Mutations at the interface of a nanobody and a SoFic-like protein

The starting design is a 126-residue nanobody directed at an adenylyltransferase SoFic-like C-terminal domain-containing protein from Alphaproteobacteria. All structures and binding effects here are computed rather than measured, so they may be mistaken.

Target: MNAGEASVATEARGVAQTAKDTLALIEGMRVLMADYKQRIRADHPKGYSQDLLNELFRHPYTRIKYVEQELGVSRPTATKYLDTLAAAGFLDKQRIGRNNYYMNQRLVALFVDGAA

Starting nanobody: QVQLVESGGGLVQAGGSLRLSCAASGRGFYLMVMGWYRQAPGKQRELVAAIMPDGDTDYGDFVKGRFTISRGNAKNTVYLQMNSLSVEDTAVYYCAAGRPRGYGYDLYDESDYDYWGQGTQVTVSS

This is the structural model for those sequences.
Amino acid sequence: MNAGEASVATEARGVAQTAKDTLALIEGMRVLMADYKQRIRADHPKGYSQDLLNELFRHPYTRIKYVEQELGVSRPTATKYLDTLAAAGFLDKQRIGRNNYYMNQRLVALFVDGAA
Amino acid sequence: QVQLVESGGGLVQAGGSLRLSCAASGRGFYLMVMGWYRQAPGKQRELVAAIMPDGDTDYGDFVKGRFTISRGNAKNTVYLQMNSLSVEDTAVYYCAAGRPRGYGYDLYDESDYDYWGQGTQVTVSS
């Protein structure tokens, strides 16, 4: 964009598009959270809690230590929760360096590719 | 769709310090594993340092505590602070980025990084 360009309409449209993209992302996240909530409660009720669901959606990744911290559970319990969800396809367990990361790939896709 | 541009390379005397920057453009910077690789004349490219999305780091053995990788997610920038430089550190330094997929993402495998910068020359004189 050249320095002499003074289009107020262009700037206003850019702001409106950013707001639209943000709302679409939020709606996509809400839909995905609702899907995960329904499916985890139905299929893995022993491990389900709202705190777990919130942790899965705080970032597109989580780790055993974050589940321990946020849920106040032991490391073996946090590991069981995350490994159960990974085996069920809600998360992709990835070893990166020395640590296991549990990636919420559907949430990654929303952040990278936009609402879908 | 990620572009990486390195800066901060140059000539420095042995024992000196240098700070490299890597500006990233595109979506999803905060989700990426970011790394610095280097290639000295006649040698294979090797990992210098990597930083995960949550800030955890890993370093090549030759670093021996002299270098620090960090990331500024608000600025979409990765930094490499290099201290106590020696002639052996002379190389082209490359910024690299990858989105982890599948089990067993290897920080030391160049093919696991999807995007690469053009490189910046670091020359350490005695």
């Amino acid at each position: 964009m050249n320095a002499g360009e003074a289009s107020v309409a262009t700037e206003a449209r850019g702001v409106a598009q950013t707001a639209k993209d943000t709302l679409a992302l939020i709606e996509g996240m809400r839909v995905l959270m609702a899907d995960y909530k329904q499916r985890i409660r139905a299929d893995h009720p022993k491990g389900y809690s709202q705190d777990l669901l919130n942790e899965l959606f705080r970032h597109p990744y989580t780790r055993i230590k974050y589940v321990e911290q946020e849920l106040g559970v032991s490391r073996p319990t946090a590991t069981k929760y995350l490994d159960t969800l990974a085996a069920a396809g809600f998360l992709d367990k990835q070893r990166i360096g020395r640590n296991n990361y549990y990636m919420n790939q559907r949430l990654v896709a929303l952040f990278v590719d936009g609402a879908a | 769709q990620v572009q990486l541009v390195e800066s901060g390379g140059g000539l420095v005397q042995a024992g000196g310090s240098l700070r490299l920057s890597c500006a990233a453009s595109g979506r999803g910077f905060y989700l990426m594993v970011m790394g610095w690789y280097r290639q000295a004349p006649g040698k294979q490219r090797e990992l210098v340092a990597a930083i995960m999305p949550d800030g955890d780091t890993d370093y090549g053995d030759f670093v021996k505590g002299r270098f620090t990788i960090s990331r500024g997610n608000a600025k979409n920038t990765v930094y490499l602070q290099m201290n106590s430089l020696s002639v052996e550190d002379t190389a082209v330094y490359y910024c690299a980025a990858g989105r982890p997929r599948g089990y067993g993402y290897d920080l030391y495998d160049e093919s696991d990084y999807d995007y690469w910068g053009q490189g910046t020359q670091v020359t350490v004189s005695s």

Numbering runs sequentially along each chain, without an antibody scheme. In the nanobody's CDR1, Y30 and L31 cover a hydrophobic patch formed by target P60, V108 and F111. In CDR2, M52 lies against target I96 and Y101, P53 meets target Y61, and D54 and D56 form salt bridges with target R63. CDR3 follows a target strand, where binder Y105 pairs backbones with target R95.

1. Problem: Is any binding penalty predicted from D54G/D56E/Y105R? Solution: Yes, a penalty. The variant cannot be placed reliably, so its contacts are unknown. Glycine removes the carboxylate that bonds to target R63, Y66 and Y101, a plausible cost, though the other mutations may contribute. The start remains the baseline.

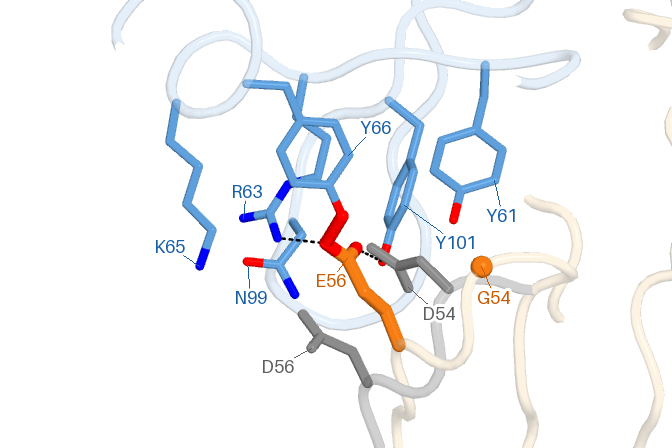
D56E and D54G near target R63, Y66 and N99, with old side chains gray, new ones orange and target residues blue. Each close-up shows one of several predicted models, with close polar atoms joined by dashes; the text counts only contacts that most of the models share.

2. Problem: Does P53W/Y103S reduce the binder's predicted hold on the target? Solution: No, the hold becomes firmer, and this is the new baseline. Where proline meets only target Y61, tryptophan also reaches I96, Y101 and M103. Binder position 103 makes only glancing contact before and after. Burying more hydrophobic surface may help, but neither mutation is tested alone.

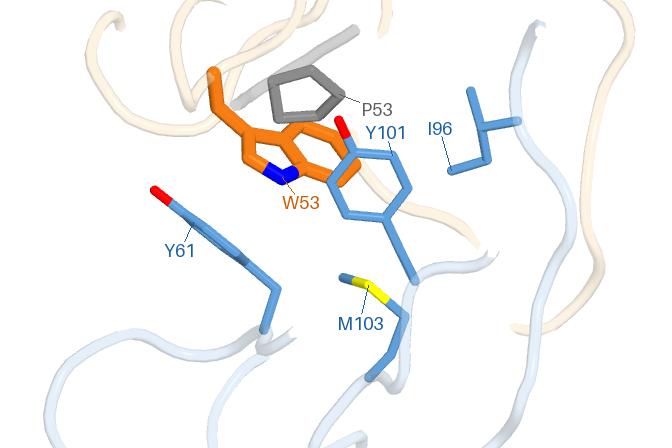
P53W among target Y61, I96, Y101 and M103.

3. Problem: Is Y30F/W53P predicted to bind more strongly than the baseline, or more weakly? Solution: Neither; it binds about equally, and the baseline stays. F30 loses tyrosine's hydrogen bond to target E11 and trades target V15 for P60. P53 covers less surface, but its backbone bonds to target Y61, while binder Y105 gains backbone bonds to target R95 and G97. These changes may cancel.

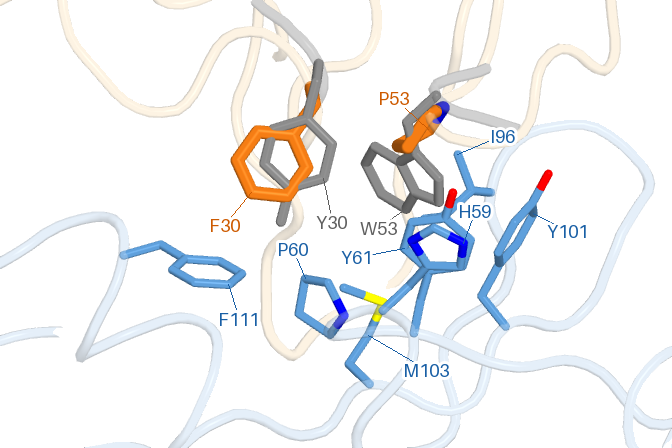
Y30F and W53P beside target P60, Y61, Y101 and F111.

4. Problem: How does predicted binding shift, if at all, with Y30H/D54F/R101Y? Solution: It shifts sharply downward. No dependable complex emerges to explain why. Phenylalanine cannot reproduce D54's salt bridge to target R63, and H30 replaces a ring resting on target V15 and F111, so several losses are possible.

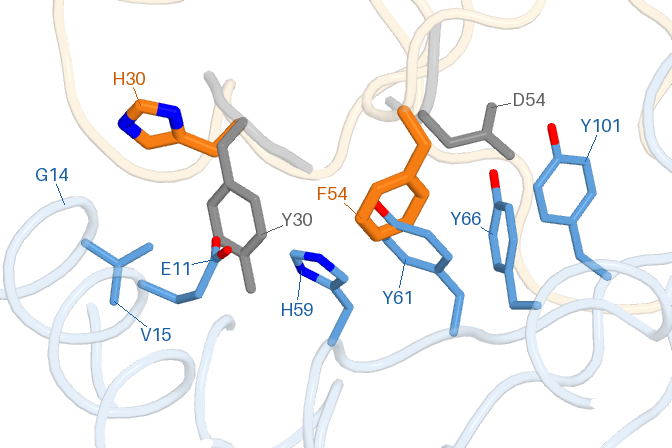
D54F and Y30H laid onto the baseline pose, near target E11, V15, Y66 and Y101.

5. Problem: Is G104Y a gain, a loss or neutral for predicted binding? Solution: A gain, and it is carried forward. Glycine only grazes target Q94, whereas tyrosine lies against target R95, and binder S103 gains a backbone bond to that arginine. The ring probably supplies useful contact, and replacing a flexible glycine may also steady the loop.

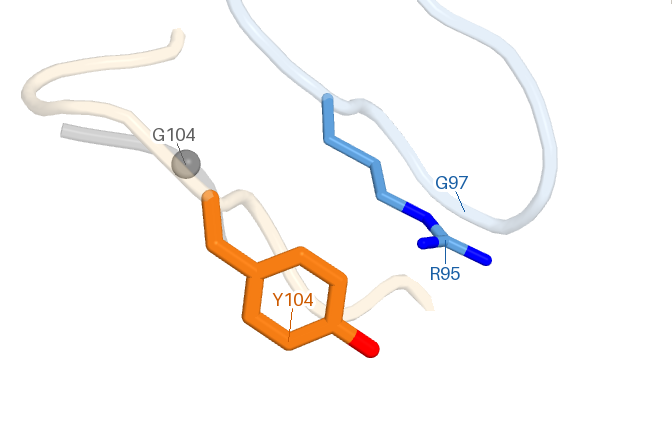
G104Y by target R95 and G97, with the old binder laid onto the new pose.

6. Problem: Does M52F/G102R improve or worsen predicted binding? Solution: It worsens it greatly. In the baseline, M52 fits against target I96 and Y101, and G102's backbone bonds to target Q94. Bulkier residues might disturb either site, but the variant's placement is too uncertain to tell.

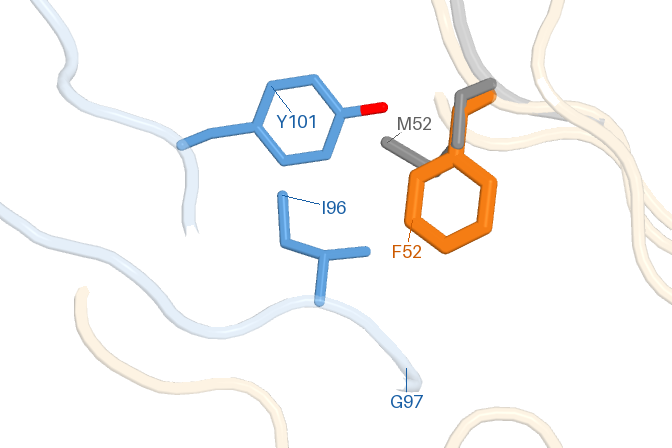
M52F laid onto the baseline pose, beside target I96, G97 and Y101.

7. Problem: Is there any computed binding penalty from R99Y/G102Y/S103G? Solution: Yes, a large one. Y99 keeps the contact with target V112, but binder positions 102 and 103 lose their backbone bonds to target Q94 and R95. Moving the glycine along the loop may change its shape enough to loosen it from the strand.

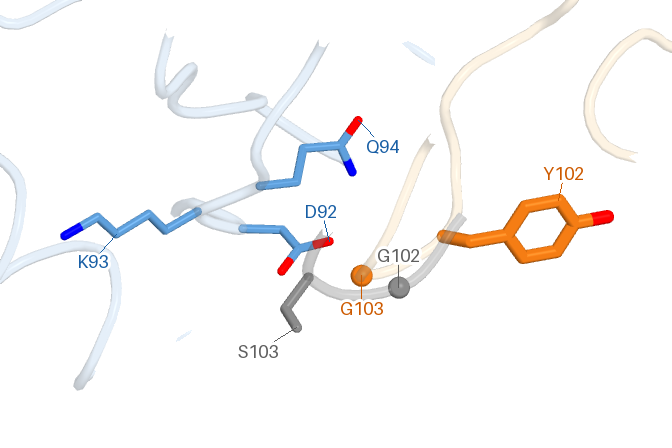
S103G and G102Y alongside target D92, K93 and Q94.

8. Problem: Does R101K/Y105F/L107N reduce the modelled hold on the target? Solution: Yes, the hold is reduced. F105 preserves tyrosine's contacts, but K101 has no stable partner, and N107 only brushes target G97, where leucine sits snugly. Binder Y30 also loses a hydrogen bond to target H59. Less nonpolar cover over the target's glycine is one possible cause.

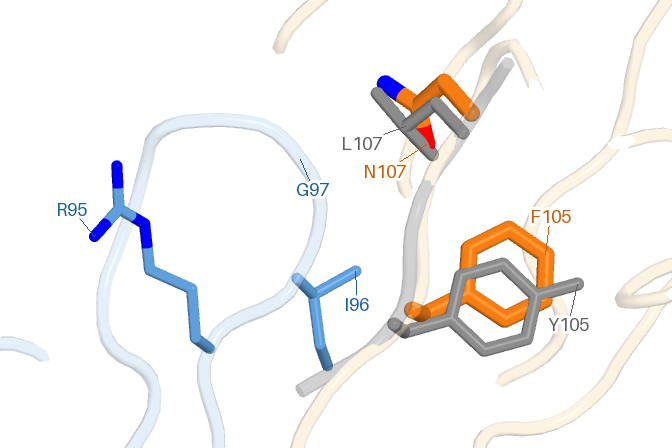
Y105F and L107N next to target R95, I96 and G97.

9. Problem: Which better describes Y30F/M52F/Y105V, a stronger predicted binder than the baseline or a weaker one? Solution: A weaker one. The contacts do not readily explain this: F30 still meets target P60 and F111, V105 keeps the backbone pairing, and F52 adds target Y61 as binder L31 loses it.

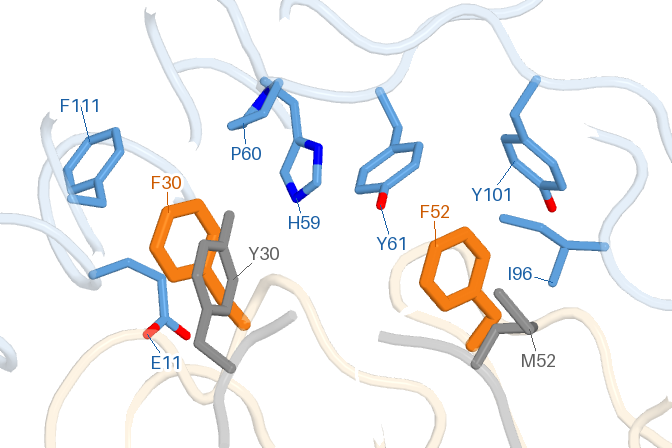
Y30F and M52F with target P60, Y61, I96 and F111.

10. Problem: Which way, if any, does computed binding move with D54F/P100Q/Y104S? Solution: Far downward. F54 finds hydrophobic neighbours but gives up the bonds to target R63, Y66 and Y101, while S104 scarcely reaches target R95. The nanobody shifts, and a new hydrogen bond from Q100 to target Q94 apparently cannot compensate.

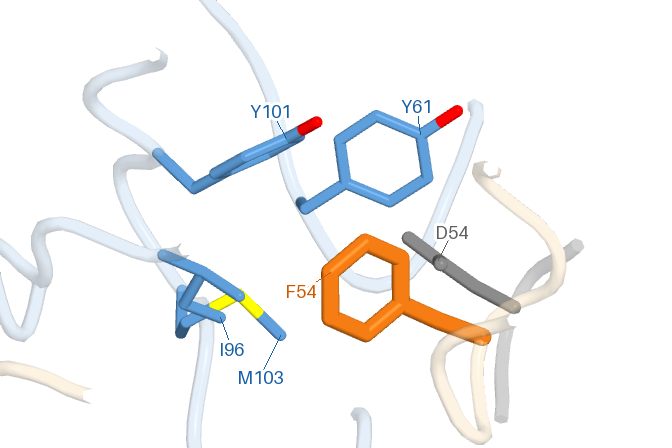
D54F among target Y61, I96, Y101 and M103, with the old binder laid onto the new pose.

11. Problem: Should Y30A/R99W/Y104W be labelled a predicted gain, a loss or neutral? Solution: A large loss. The tryptophans maintain contact with target V112 and R95, but A30 no longer reaches target P60 or F111. Uncovering that hydrophobic patch is a reasonable explanation, although the tryptophans' bulk could also matter.

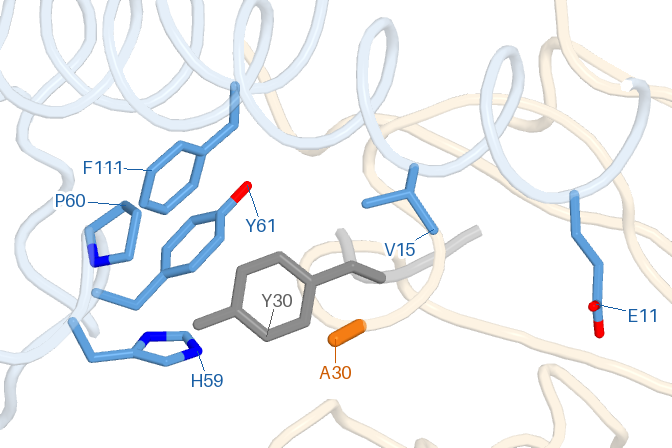
Y30A near target H59, P60 and F111.

12. Problem: Is R99H expected to improve or worsen binding? Solution: Neither; it looks neutral and is not kept. Histidine gives up arginine's contact with target V112, and binder Y30 loses its hydrogen bond to target H59. Neither interaction therefore seems to contribute much.

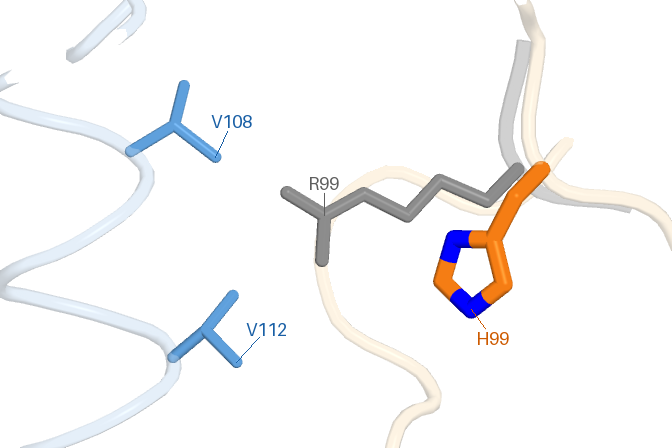
R99H near target V108 and V112.

13. Problem: Does Y30F/W53V/Y105F carry any predicted binding penalty? Solution: None; it brings a bonus and becomes the baseline. F30 retains target P60 and F111 without the bond to H59, V53 keeps target Y61 and Y101 while releasing I96 and M103, and F105 preserves the strand pairing. The hydroxyls and the large indole appear dispensable, though the contacts leave the improvement unexplained.

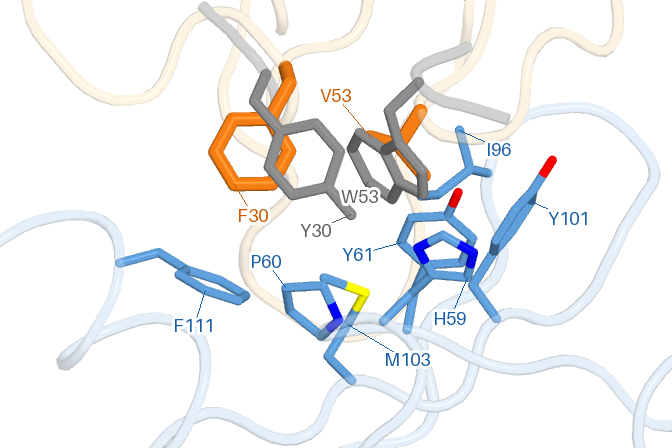
Y30F and W53V beside target P60, Y61, Y101 and F111.

14. Problem: Does D54F/G102H lessen the binder's expected grip? Solution: Yes, greatly. Binder position 102 is marginal to the interface before and after. F54 stays against target Y61, Y66 and Y101 but forfeits aspartate's hydrogen bonds and its salt bridge to target R63, which is the likelier source of harm.

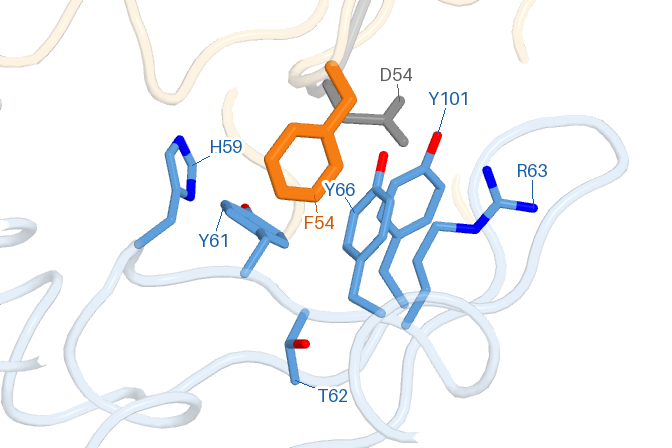
D54F with target Y61, R63, Y66 and Y101.

15. Problem: Is F30I/S103Y modelled as a stronger binder than the baseline, or a weaker one? Solution: A weaker one. Y103 keeps the backbone bond to target R95. I30 touches target F111 but loses P60, and binder R27 loses its bond to the backbone of target F111. A branched side chain may suit this patch less than a flat ring does, but its effect is not isolated.

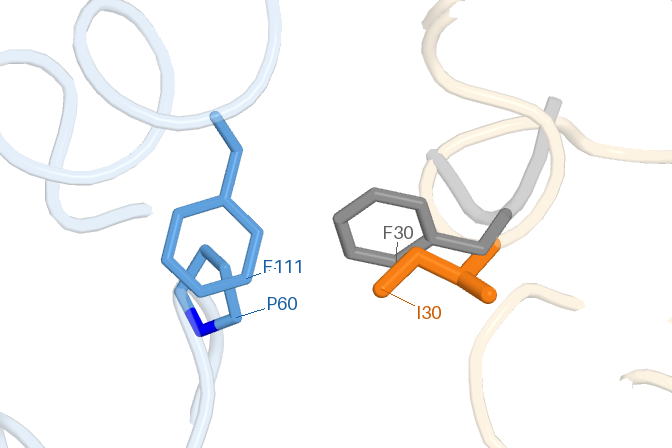
F30I beside target P60 and F111.

16. Problem: How, if at all, does M34V/P100A/D109N shift predicted binding? Solution: It shifts upward, giving a new baseline. A100 rests against target Q94, replacing proline's backbone bond there and its contact with target I96. Binder positions 34 and 109 have no lasting target contact either way, and F30 loses target P60. The contacts do not account for the gain; an effect on loop shape is possible.

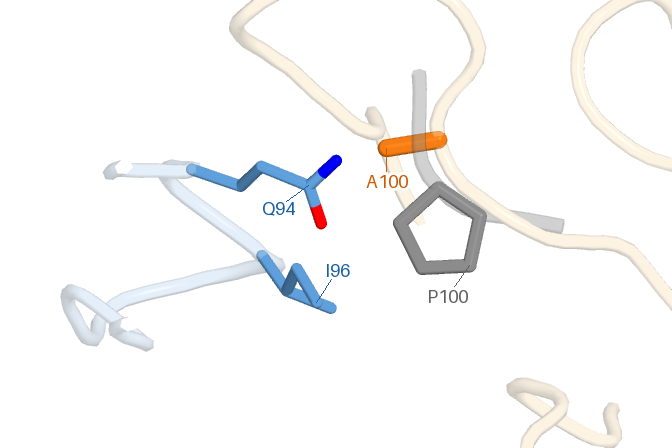
P100A next to target Q94 and I96.

17. Problem: Does D54F alone count as a gain, a loss or neutral for computed binding? Solution: A large loss. Phenylalanine touches more of the target, including H59 and T62, yet loses the salt bridge to target R63 and the hydrogen bonds to Y66 and Y101. With no accompanying mutation, this is the clearest sign that added surface contact does not replace that polar network.

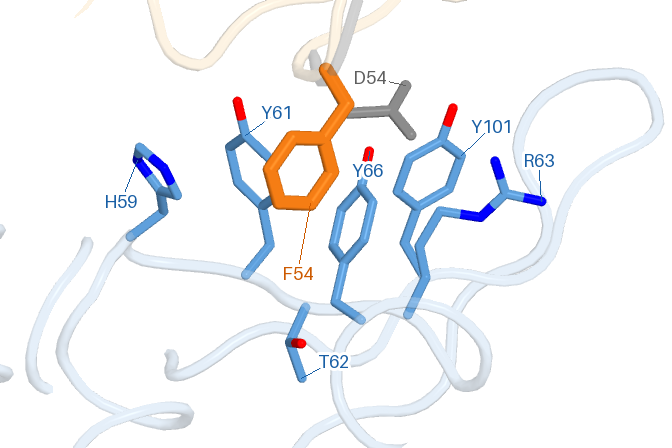
D54F among target H59, T62, R63, Y66 and Y101.

18. Problem: Does L31P/D54G/Y104W improve or worsen modelled binding? Solution: It worsens it severely. W104 still lies against target R95, but P31 leaves target P60 and V108, G54 loses the polar network, and the nanobody changes position. Weakening the CDR1 and CDR2 contacts together probably explains the drop.

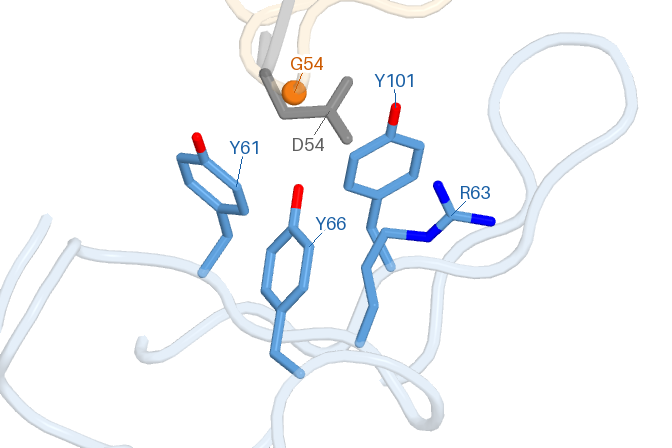
D54G near target Y61, R63, Y66 and Y101.

The best design overall is variant 16, predicted to bind far better than the start. Relative to the starting sequence, it carries Y30F/M34V/P53V/P100A/Y103S/G104Y/Y105F/D109N.

Final nanobody: QVQLVESGGGLVQAGGSLRLSCAASGRGFFLMVVGWYRQAPGKQRELVAAIMVDGDTDYGDFVKGRFTISRGNAKNTVYLQMNSLSVEDTAVYYCAAGRARGSYFDLYNESDYDYWGQGTQVTVSS

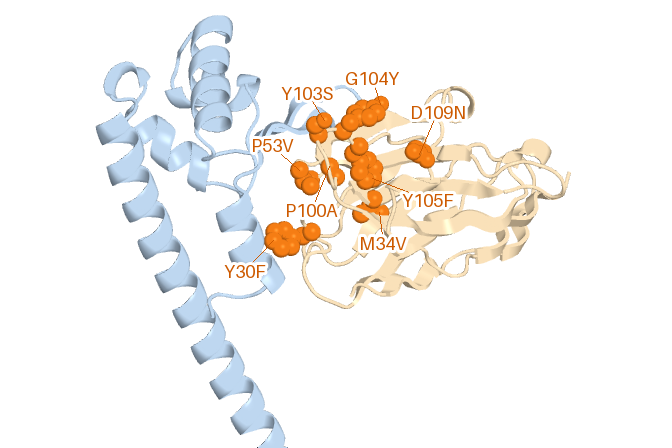
The whole final complex, with the target pale blue, the binder pale orange and side chains that differ from the start shown as orange spheres.

Against this target, the predictions favor a polar anchor flanked by hydrophobic contacts. The anchor is binder D54, whose carboxylate joins target R63, Y66 and Y101; every variant that replaces it fares worse. Nearby, binder D56 and D58 pair with target R63 and R98. The favored neighbours are a flexible methionine at 52 and a hydrophobic residue at 53, where valine is large enough.

In CDR1, the predictions favor phenylalanine or tyrosine at 30 and leucine at 31, covering target P60, V108 and F111. In CDR3, they favor backbone pairing from binder 103 and 105 to target R95 and G97, with tyrosine at 104 against that arginine, an aromatic ring at 105 against target I96, and leucine at 107 over target G97.

The clearest thing to avoid is trading the charge at binder 54 for hydrophobic bulk. Phenylalanine at 52, alanine or isoleucine at 30, proline at 31 and large residues at 102 also accompany weaker predicted binding, though each is seen only alongside other mutations.